Design review of a minibinder against a Saccharomycetales single-stranded DNA-binding protein

The target was a single-stranded DNA-binding protein from Saccharomycetales, or possibly one domain of it.

Target sequence: MFKQSIRSFSTTIKPQLAKMSLIGTIGSDLIKQTTSNGKDYLRYSIAVNSKNKGEQLTSWFNIACFNELQINFMTEYLGKGSKIFVEADVSNTNYEKSDGSKSTNLMLFQTNFEVLKYPKNESTEEAT

Starting minibinder sequence: DNHLALFAQLLIGEPSSDEEFADAADVLFDFMDDLEDLEREARRRGYSRRQYRRALRRILRRARRRMREVQEYYERKAAQ

Modelled complex:
């Protein structure tokens, strides 16, 4: 097993690296978005919980995914309440708002995921 | 190849709307297609390291230009 193309690119560009790994619970519906050129992408939120003095603290992260196979799998088999491991490339940029205040824009671009817990499927066919 | 890390370096500021994000995503999709085409062509023609770098720089310049165009369009739209 080898990864030749990855090594070639890194030696040519000398890219900087910012990555994040998260384990958390999907907190939003997984609904495909479509660009004007008909390309699908997915934006979703993930909650990372911790405890502080017995009180649960939740950190929310917004993630964008552009990989068609990952999008199709996630929208078909996962949803709110799914627990996943996510790897993402990170962009965190500074900019000035129109009122002169400064802000940051944290963007997470999903590169990989693994399912840790599938959502519980209560009978959605409670109809009878 | 670390396409998303390269693209992430092109974004400046938070997209102002879902519409702007979608247009930025189209730039990303075209960038990824251009990179895949480059990888295929480089393998087929046996590009040298120098040839590959030159082609990659052209792709990056185009993606940067298109991203600036998206950002400028939505800045003008917001000023109306």
């Amino acid at each position: 097993m080898f990864k030749q193309s990855i090594r070639s690119f890194s030696t040519t560009i000398k890219p900087q690296l910012a990555k994040m790994s998260l384990i958390g619970t999907i907190g939003s519906d997984l609904i495909k978005q479509t660009t004007s050129n008909g390309k699908d992408y997915l934006r979703y939120s993930i909650a990372v919980n911790s405890k502080n003095k017995g009180e649960q603290l939740t950190s929310w992260f917004n993630i964008a995914c552009f990989n068609e196979l990952q999008i199709n799998f996630m929208t078909e088999y996962l949803g709110k309440g799914s627990k996943i491991f996510v790897e993402a490339d990170v962009s965190n940029t500074n900019y000035e708002k129109s009122d002169g205040s400064k802000s940051t824009n944290l963007m997470l671009f999903q590169t990989n995921f693994e399912v840790l817990k599938y959502p519980k499927n209560e009978s959605t066919e409670e109809a009878t | 190849d670390n396409h998303l890390a390269l693209f992430a370096q092109l974004l400046i500021g938070e997209p102002s709307s879902d519409e702007e994000f979608a247009d930025a995503a189209d730039v990303l999709f075209d960038f990824m297609d251009d990179l895949e085409d480059l990888e295929r062509e480089a393998r087929r023609r046996g590009y040298s390291r120098r040839q590959y770098r030159r082609a990659l720089r052209r792709i990056l310049r185009r993606a940067r230009r298109r991203m600036r165009e998206v950002q400028e369009y939505y800045e003008r739209k917001a000023a109306q």

All structures and binding outcomes here are predictions drawn from modelled interfaces, not measurements.

The first design made two swaps in the binder, D1E and D26W, and predicted affinity fell far below that of the starting baseline. The binder could no longer be placed reliably on the target. Its N-terminal D1 had made no lasting contact, whereas D26, in helix 2, had hydrogen-bonded to target T35, S36 and N37. Tryptophan is much larger than aspartate and cannot accept hydrogen bonds as a carboxylate does, so D26W was the likelier cause, although this pair alone could not establish that. Neither swap was kept.

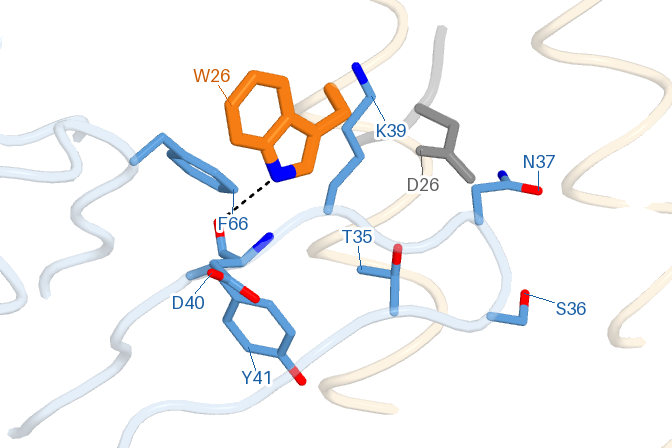
Binder swap D26W near target T35, S36, N37 and K39, with the old side chain in gray, the new one in orange and the target's residues in blue. Each close-up shows one of several predicted models, with close polar atoms joined by dashes; the text counts only contacts that most of the models share.

A8E, in the binder's helix 1, was predicted to impair binding. The alanine had rested against target F109 and formed a backbone hydrogen bond with target S91. Glutamate still touched S91 but made neither of those interactions. The binder also shifted, and its D26 lost the hydrogen bond to target N37. A long, charged side chain probably fitted poorly where the helix ran close to the target's strands, and A8 stayed.

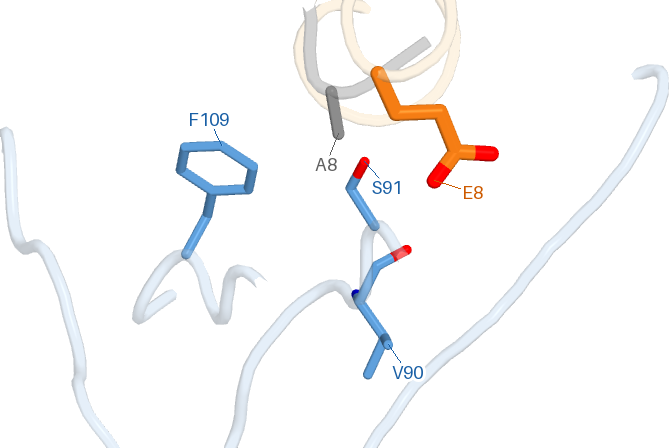
Binder swap A8E beside target V90, S91 and F109.

With F21H, in the binder's helix 2, the modelled interaction got much weaker. The phenylalanine had sat among target Y41, R43, F66 and M107, and with histidine no dependable bound arrangement emerged. The smaller, more polar ring was presumably a poor substitute on this largely aromatic and hydrophobic patch. The swap was dropped.

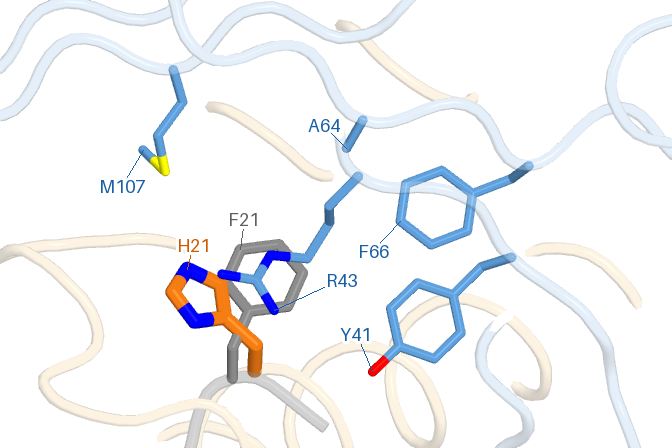
Binder swap F21H among target Y41, R43, F66 and M107.

The next design carried L6Y in helix 1, and predicted binding was essentially unchanged. The binder's leucine had only grazed target P15, while tyrosine lay more fully against it, and binder F7 picked up a contact with target F109. These added contacts brought no evident benefit, so the baseline kept L6.

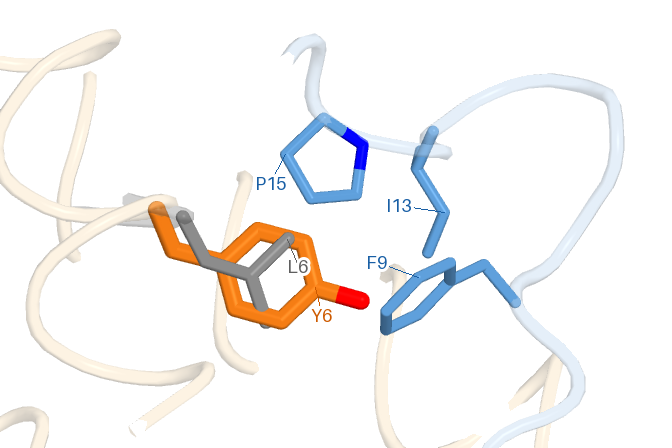
Binder swap L6Y near target F9, I13 and P15.

Pairing D23I in helix 2 with Y52K in helix 3 reduced predicted binding. Binder D23 had brushed target S36, a contact that isoleucine did not maintain, and position 52 had no regular partner on the target before or after. Binder D26 lost its hydrogen bond to target N37 and gained one to the backbone of target S36, while binder A25 came against target Y41. These small changes did not clearly explain the loss or single out either swap. Both were discarded.

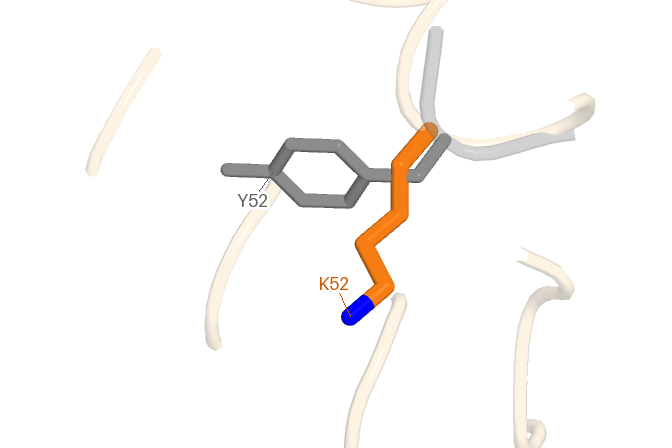
Binder swap Y52K, with the old binder laid onto the new pose and no target residue near enough to draw.

D1E on its own left predicted affinity about where it was. Neither acid at the binder's N terminus engaged the target consistently, though binder F7 gained a contact with target F109. The swap was not adopted, but its neutrality pointed to D26W as the damaging half of the first design.

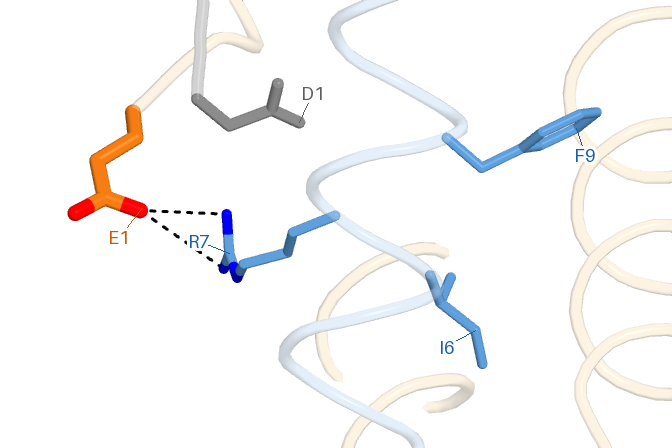
Binder swap D1E with target I6, R7 and F9.

G13N, in the binder loop between helices 1 and 2, made no appreciable difference to predicted binding. Glycine had formed backbone hydrogen bonds with target T93 and N105. Asparagine only skimmed target Y95 and N105, and the bond from binder D26 to target N37 disappeared too. The contacts did not explain why these losses cost so little. The baseline stayed as it was.

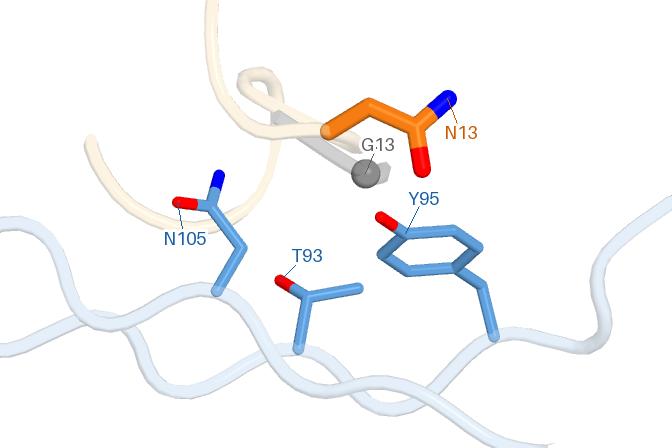
Binder swap G13N beside target T93, Y95 and N105.

After R53Y, in the binder's helix 3, the modelled interaction was about as strong as before. Arginine had made no persistent contact, and tyrosine reached target T11, I13 and K14 only lightly. Such a glancing approach probably buried too little of the ring to matter, and the swap was set aside.

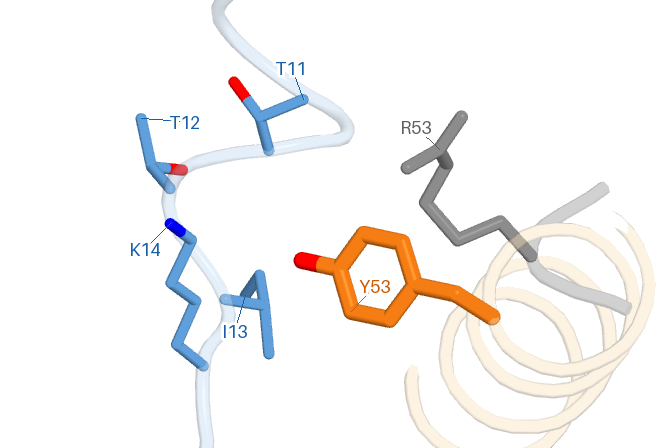
Binder swap R53Y near target T11, T12, I13 and K14.

G13A, back in the binder loop, was predicted to improve binding. Alanine kept the backbone hydrogen bond to target N105 and settled against target Y95. It gave up the bond to target T93, but neighbouring binder I12 now made backbone hydrogen bonds to both T93 and N105. In helix 2, binder A25 met target Y41, while binder D26 lost its bond to target N37. A methyl group may have been enough to reach the tyrosine ring and steady the loop while leaving the backbone close to the target, which the larger, polar asparagine had apparently not managed. This design became the baseline.

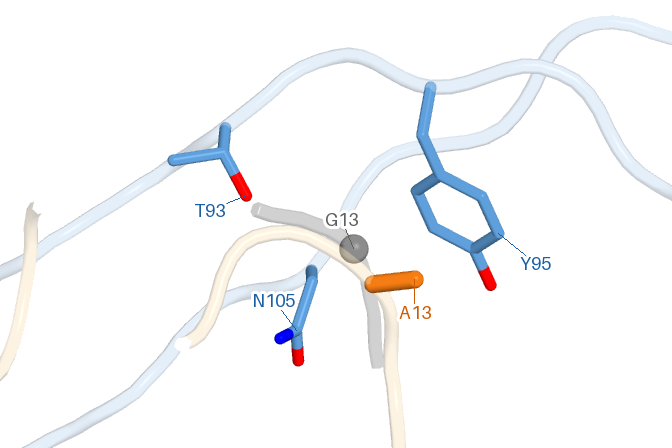
Binder swap G13A beside target T93, Y95 and N105.

When F21Y was added to that baseline, predicted affinity fell. Tyrosine retained the contacts with target Y41 and R43 but lost those with target F66 and M107. Binder A22 also parted from target Y41, and binder I12 lost its backbone bond to target N105. In this setting, accommodating the hydroxyl may have drawn the ring away from the hydrophobic side of its site. The baseline kept F21.

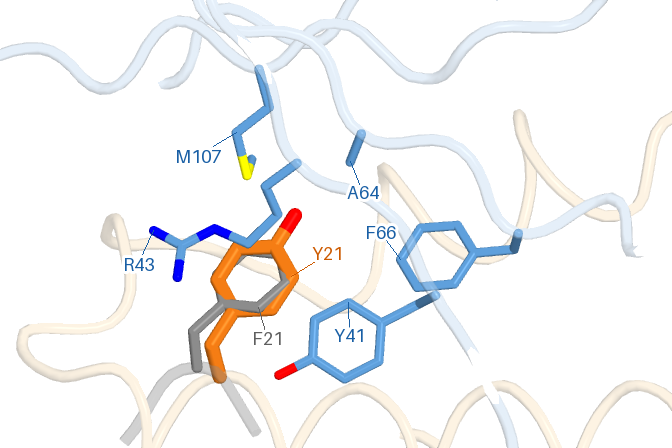
Binder swap F21Y among target Y41, R43, F66 and M107.

F7L, in helix 1, left predicted binding roughly unchanged. In the baseline, binder F7 had no stable contact with the target, and leucine made only a faint one with target F109. Binder D26 regained its hydrogen bond to target N37, and binder F29 and M32 gained contacts with target D40 and F66, respectively. Again extra contacts gave no clear advantage, and the swap was not carried forward.

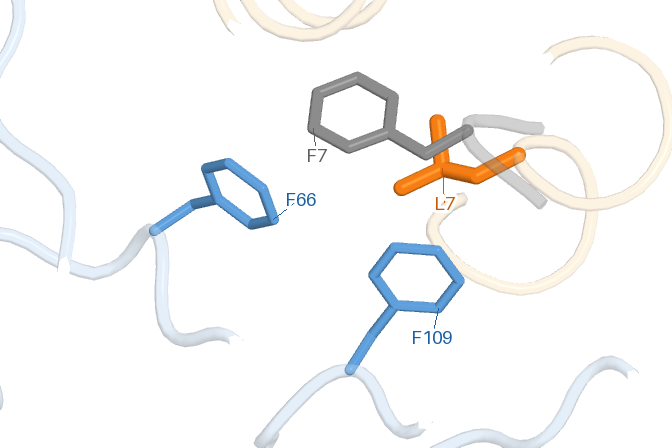
Binder swap F7L near target F66 and F109.

A design combining F7H and F29Y was predicted to impair binding severely. It yielded no trustworthy placement of the binder. Binder F29, in helix 2, had nestled among target T35, K39, Y41 and F66, whereas binder F7 had lacked a steady partner and tolerated leucine. That cast suspicion on the new hydroxyl at position 29, but both swaps added polarity and neither was tested alone. Both were dropped.

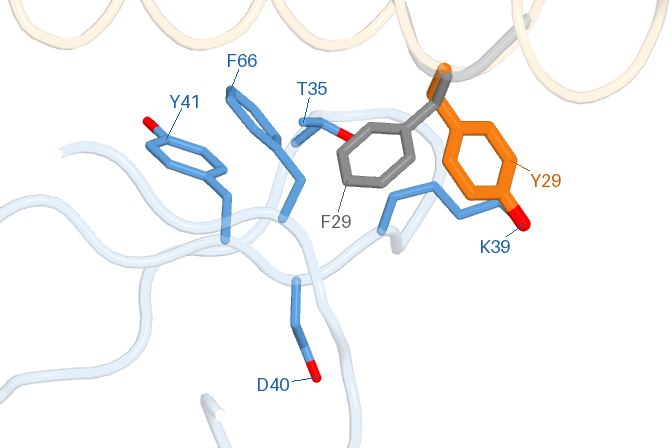
Binder swap F29Y near target T35, K39, Y41 and F66, with the variant laid onto the earlier design's pose.

With E14D in the loop and F29M in helix 2, predicted affinity fell steeply. Binder residue 14 moved from target N105 to target Y95, and methionine held on to target K39 and F66 but not T35 or Y41. The binder shifted so that its D23 and D26 gained polar interactions with target S36, N37 and K39. Meanwhile its L4 and A8 lost their packing against target F109 and S91, and its I12 lost the backbone bond to target T93. The new polar interactions seemingly could not make up for a looser fit along the strands. The two swaps' effects could not be separated, and neither was kept.

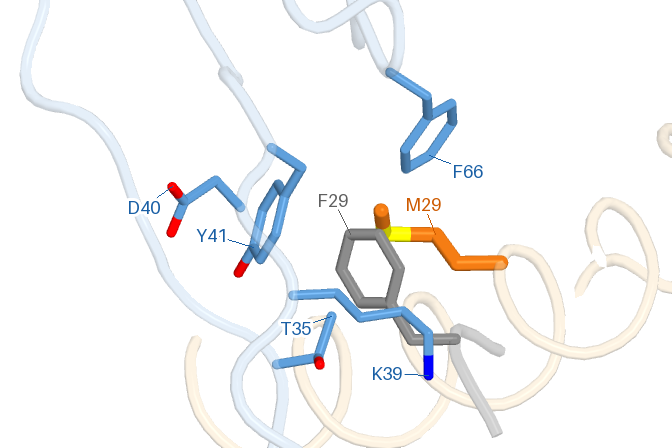
Binder swap F29M near target T35, K39, Y41 and F66.

Lengthening two helix 2 acids, through D18E and D26E, weakened the modelled interaction. Binder E18 preserved the salt bridge to target R43, touched target Q33 and hydrogen-bonded to target Y41. Binder E26 hydrogen-bonded to target S36 and N37, where aspartate had bonded to T35 and S36. The contacts offered no clear reason for the decline, though longer, more flexible side chains may cost more to hold in place. Both aspartates stayed.

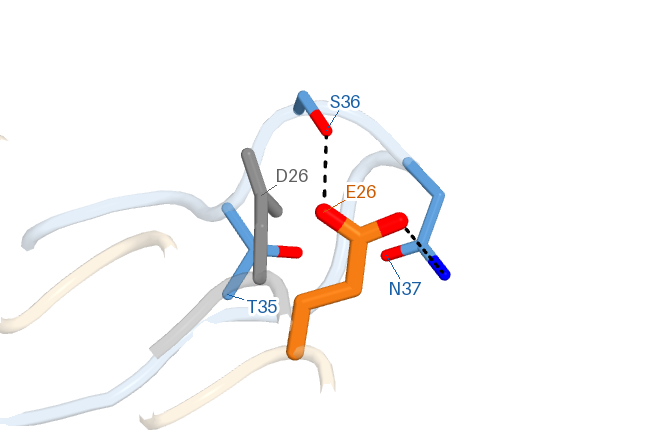
Binder swap D26E beside target T35, S36 and N37.

The next design joined L11P in the loop with F21Y, and predicted affinity rose. Binder L11 had leaned on target M107, while proline merely grazed target T93. The binder repositioned, with its I12 taking up the contact with M107 and its A5 and E14 gaining backbone hydrogen bonds to target D89 and Y95, respectively. Binder Y21 lay against target Y41, R43 and M107, though not F66, and binder A22 left Y41. Since F21Y alone had been unfavourable on the same baseline, proline made the difference, perhaps by restricting the loop to a shape that suited the new position. Whether the tyrosine added anything was unresolved, because L11P was not tried alone. Both swaps entered the baseline.

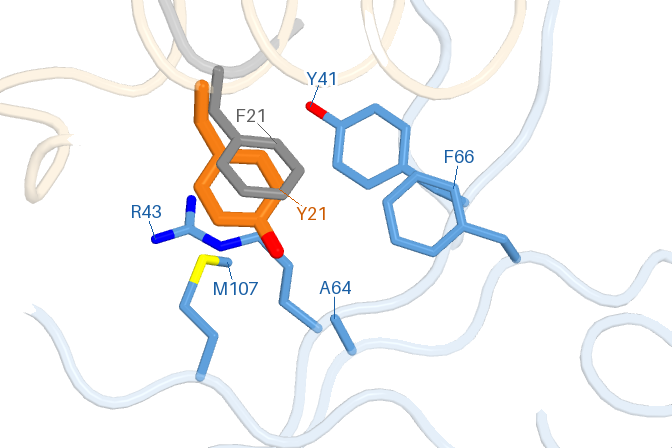
Binder swap F21Y with target Y41, R43, A64, F66 and M107.

With L4M in helix 1 and L10I in the loop, the modelled interaction got stronger. Binder L4 had touched target D89, F109 and T111, and methionine kept only F109 and T111. Binder L10 had made a backbone hydrogen bond to target T93, which dwindled to a light touch with isoleucine. These contacts did not account for the gain. Flexible methionine might have fitted the strand surface better, or branched isoleucine might have stiffened the loop, but neither could be credited separately. Both were carried forward.

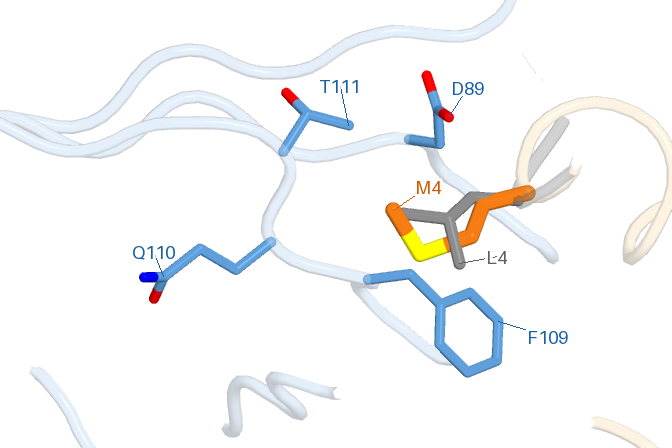
Binder swap L4M near target D89, F109, Q110 and T111.

Restoring two starting residues, through A13G and Y21F, greatly reduced predicted binding. The model no longer settled on a credible complex. Binder A13 had engaged target Y95 and N105, and binder Y21 had contacted target Y41, R43 and M107. Glycine may have loosened the loop, in keeping with the earlier result for G13A, but the two reversions were not separated. As both residues had been tolerated in the starting design, their effect appeared to depend on the swaps made since. The baseline was retained.

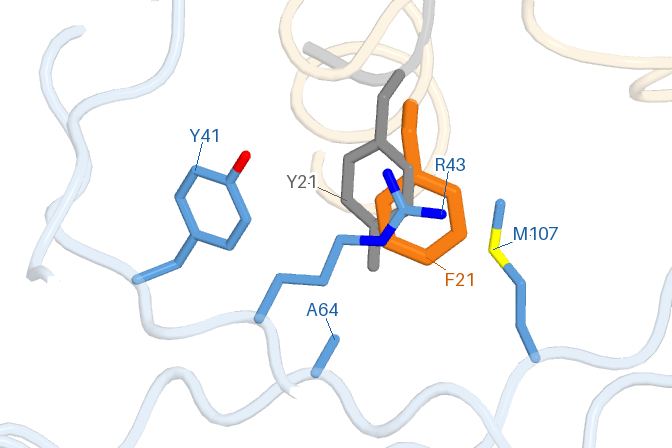
Binder swap Y21F among target Y41, R43, A64 and M107.

The best design overall carried L4M, L10I, L11P, G13A and F21Y. Its predicted binding was much stronger than that of the start, and its interface was modelled with confidence.

Best design sequence: DNHMALFAQIPIAEPSSDEEYADAADVLFDFMDDLEDLEREARRRGYSRRQYRRALRRILRRARRRMREVQEYYERKAAQ

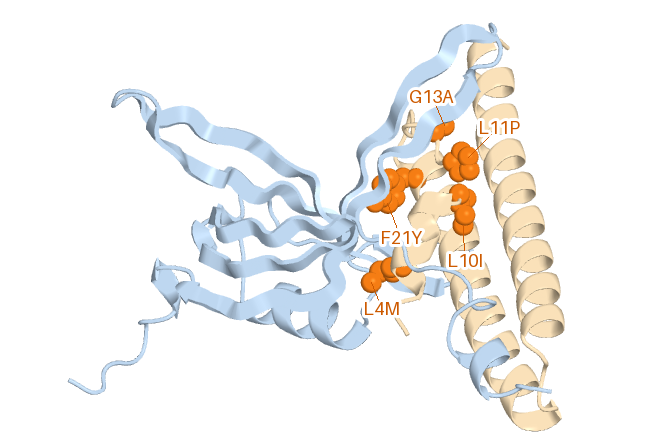
The whole final complex, with the target in pale blue, the binder in pale orange and the side chains that differ from the start as orange spheres.

The predictions favored a binder loop that laid its backbone along the target's strands, with binder I12, A13 and E14 hydrogen-bonding to the group formed by target T93, Y95 and N105. Alanine was preferred at binder position 13, and proline at 11 in the company of Y21. In helix 1, they favored a small residue at 8, next to target S91, and the best design set hydrophobic M4 and F7 against target F109. Its N2 and A5 also bonded to target D89, and its Q71 and E75 to the backbone of target E96 and S98, though those binder positions were never varied.

Along helix 2, the predictions favored large aromatic rings at binder positions 21 and 29, over the surface around target Y41, F66 and M107. That meant phenylalanine at 29, and at 21 phenylalanine with L11 or tyrosine with P11. Short acids completed the interface, with binder D18 facing target R43 and binder D26 facing target T35, S36 and N37, although the evidence for positions 18, 26 and 29 came from paired swaps. The models argued against glutamate at 8, histidine at 21, a bulky side chain at 26 and restoring G13 and F21 together once the loop had been reshaped. Single swaps at binder positions 1, 6, 7 and 53 offered little, even when they added contacts.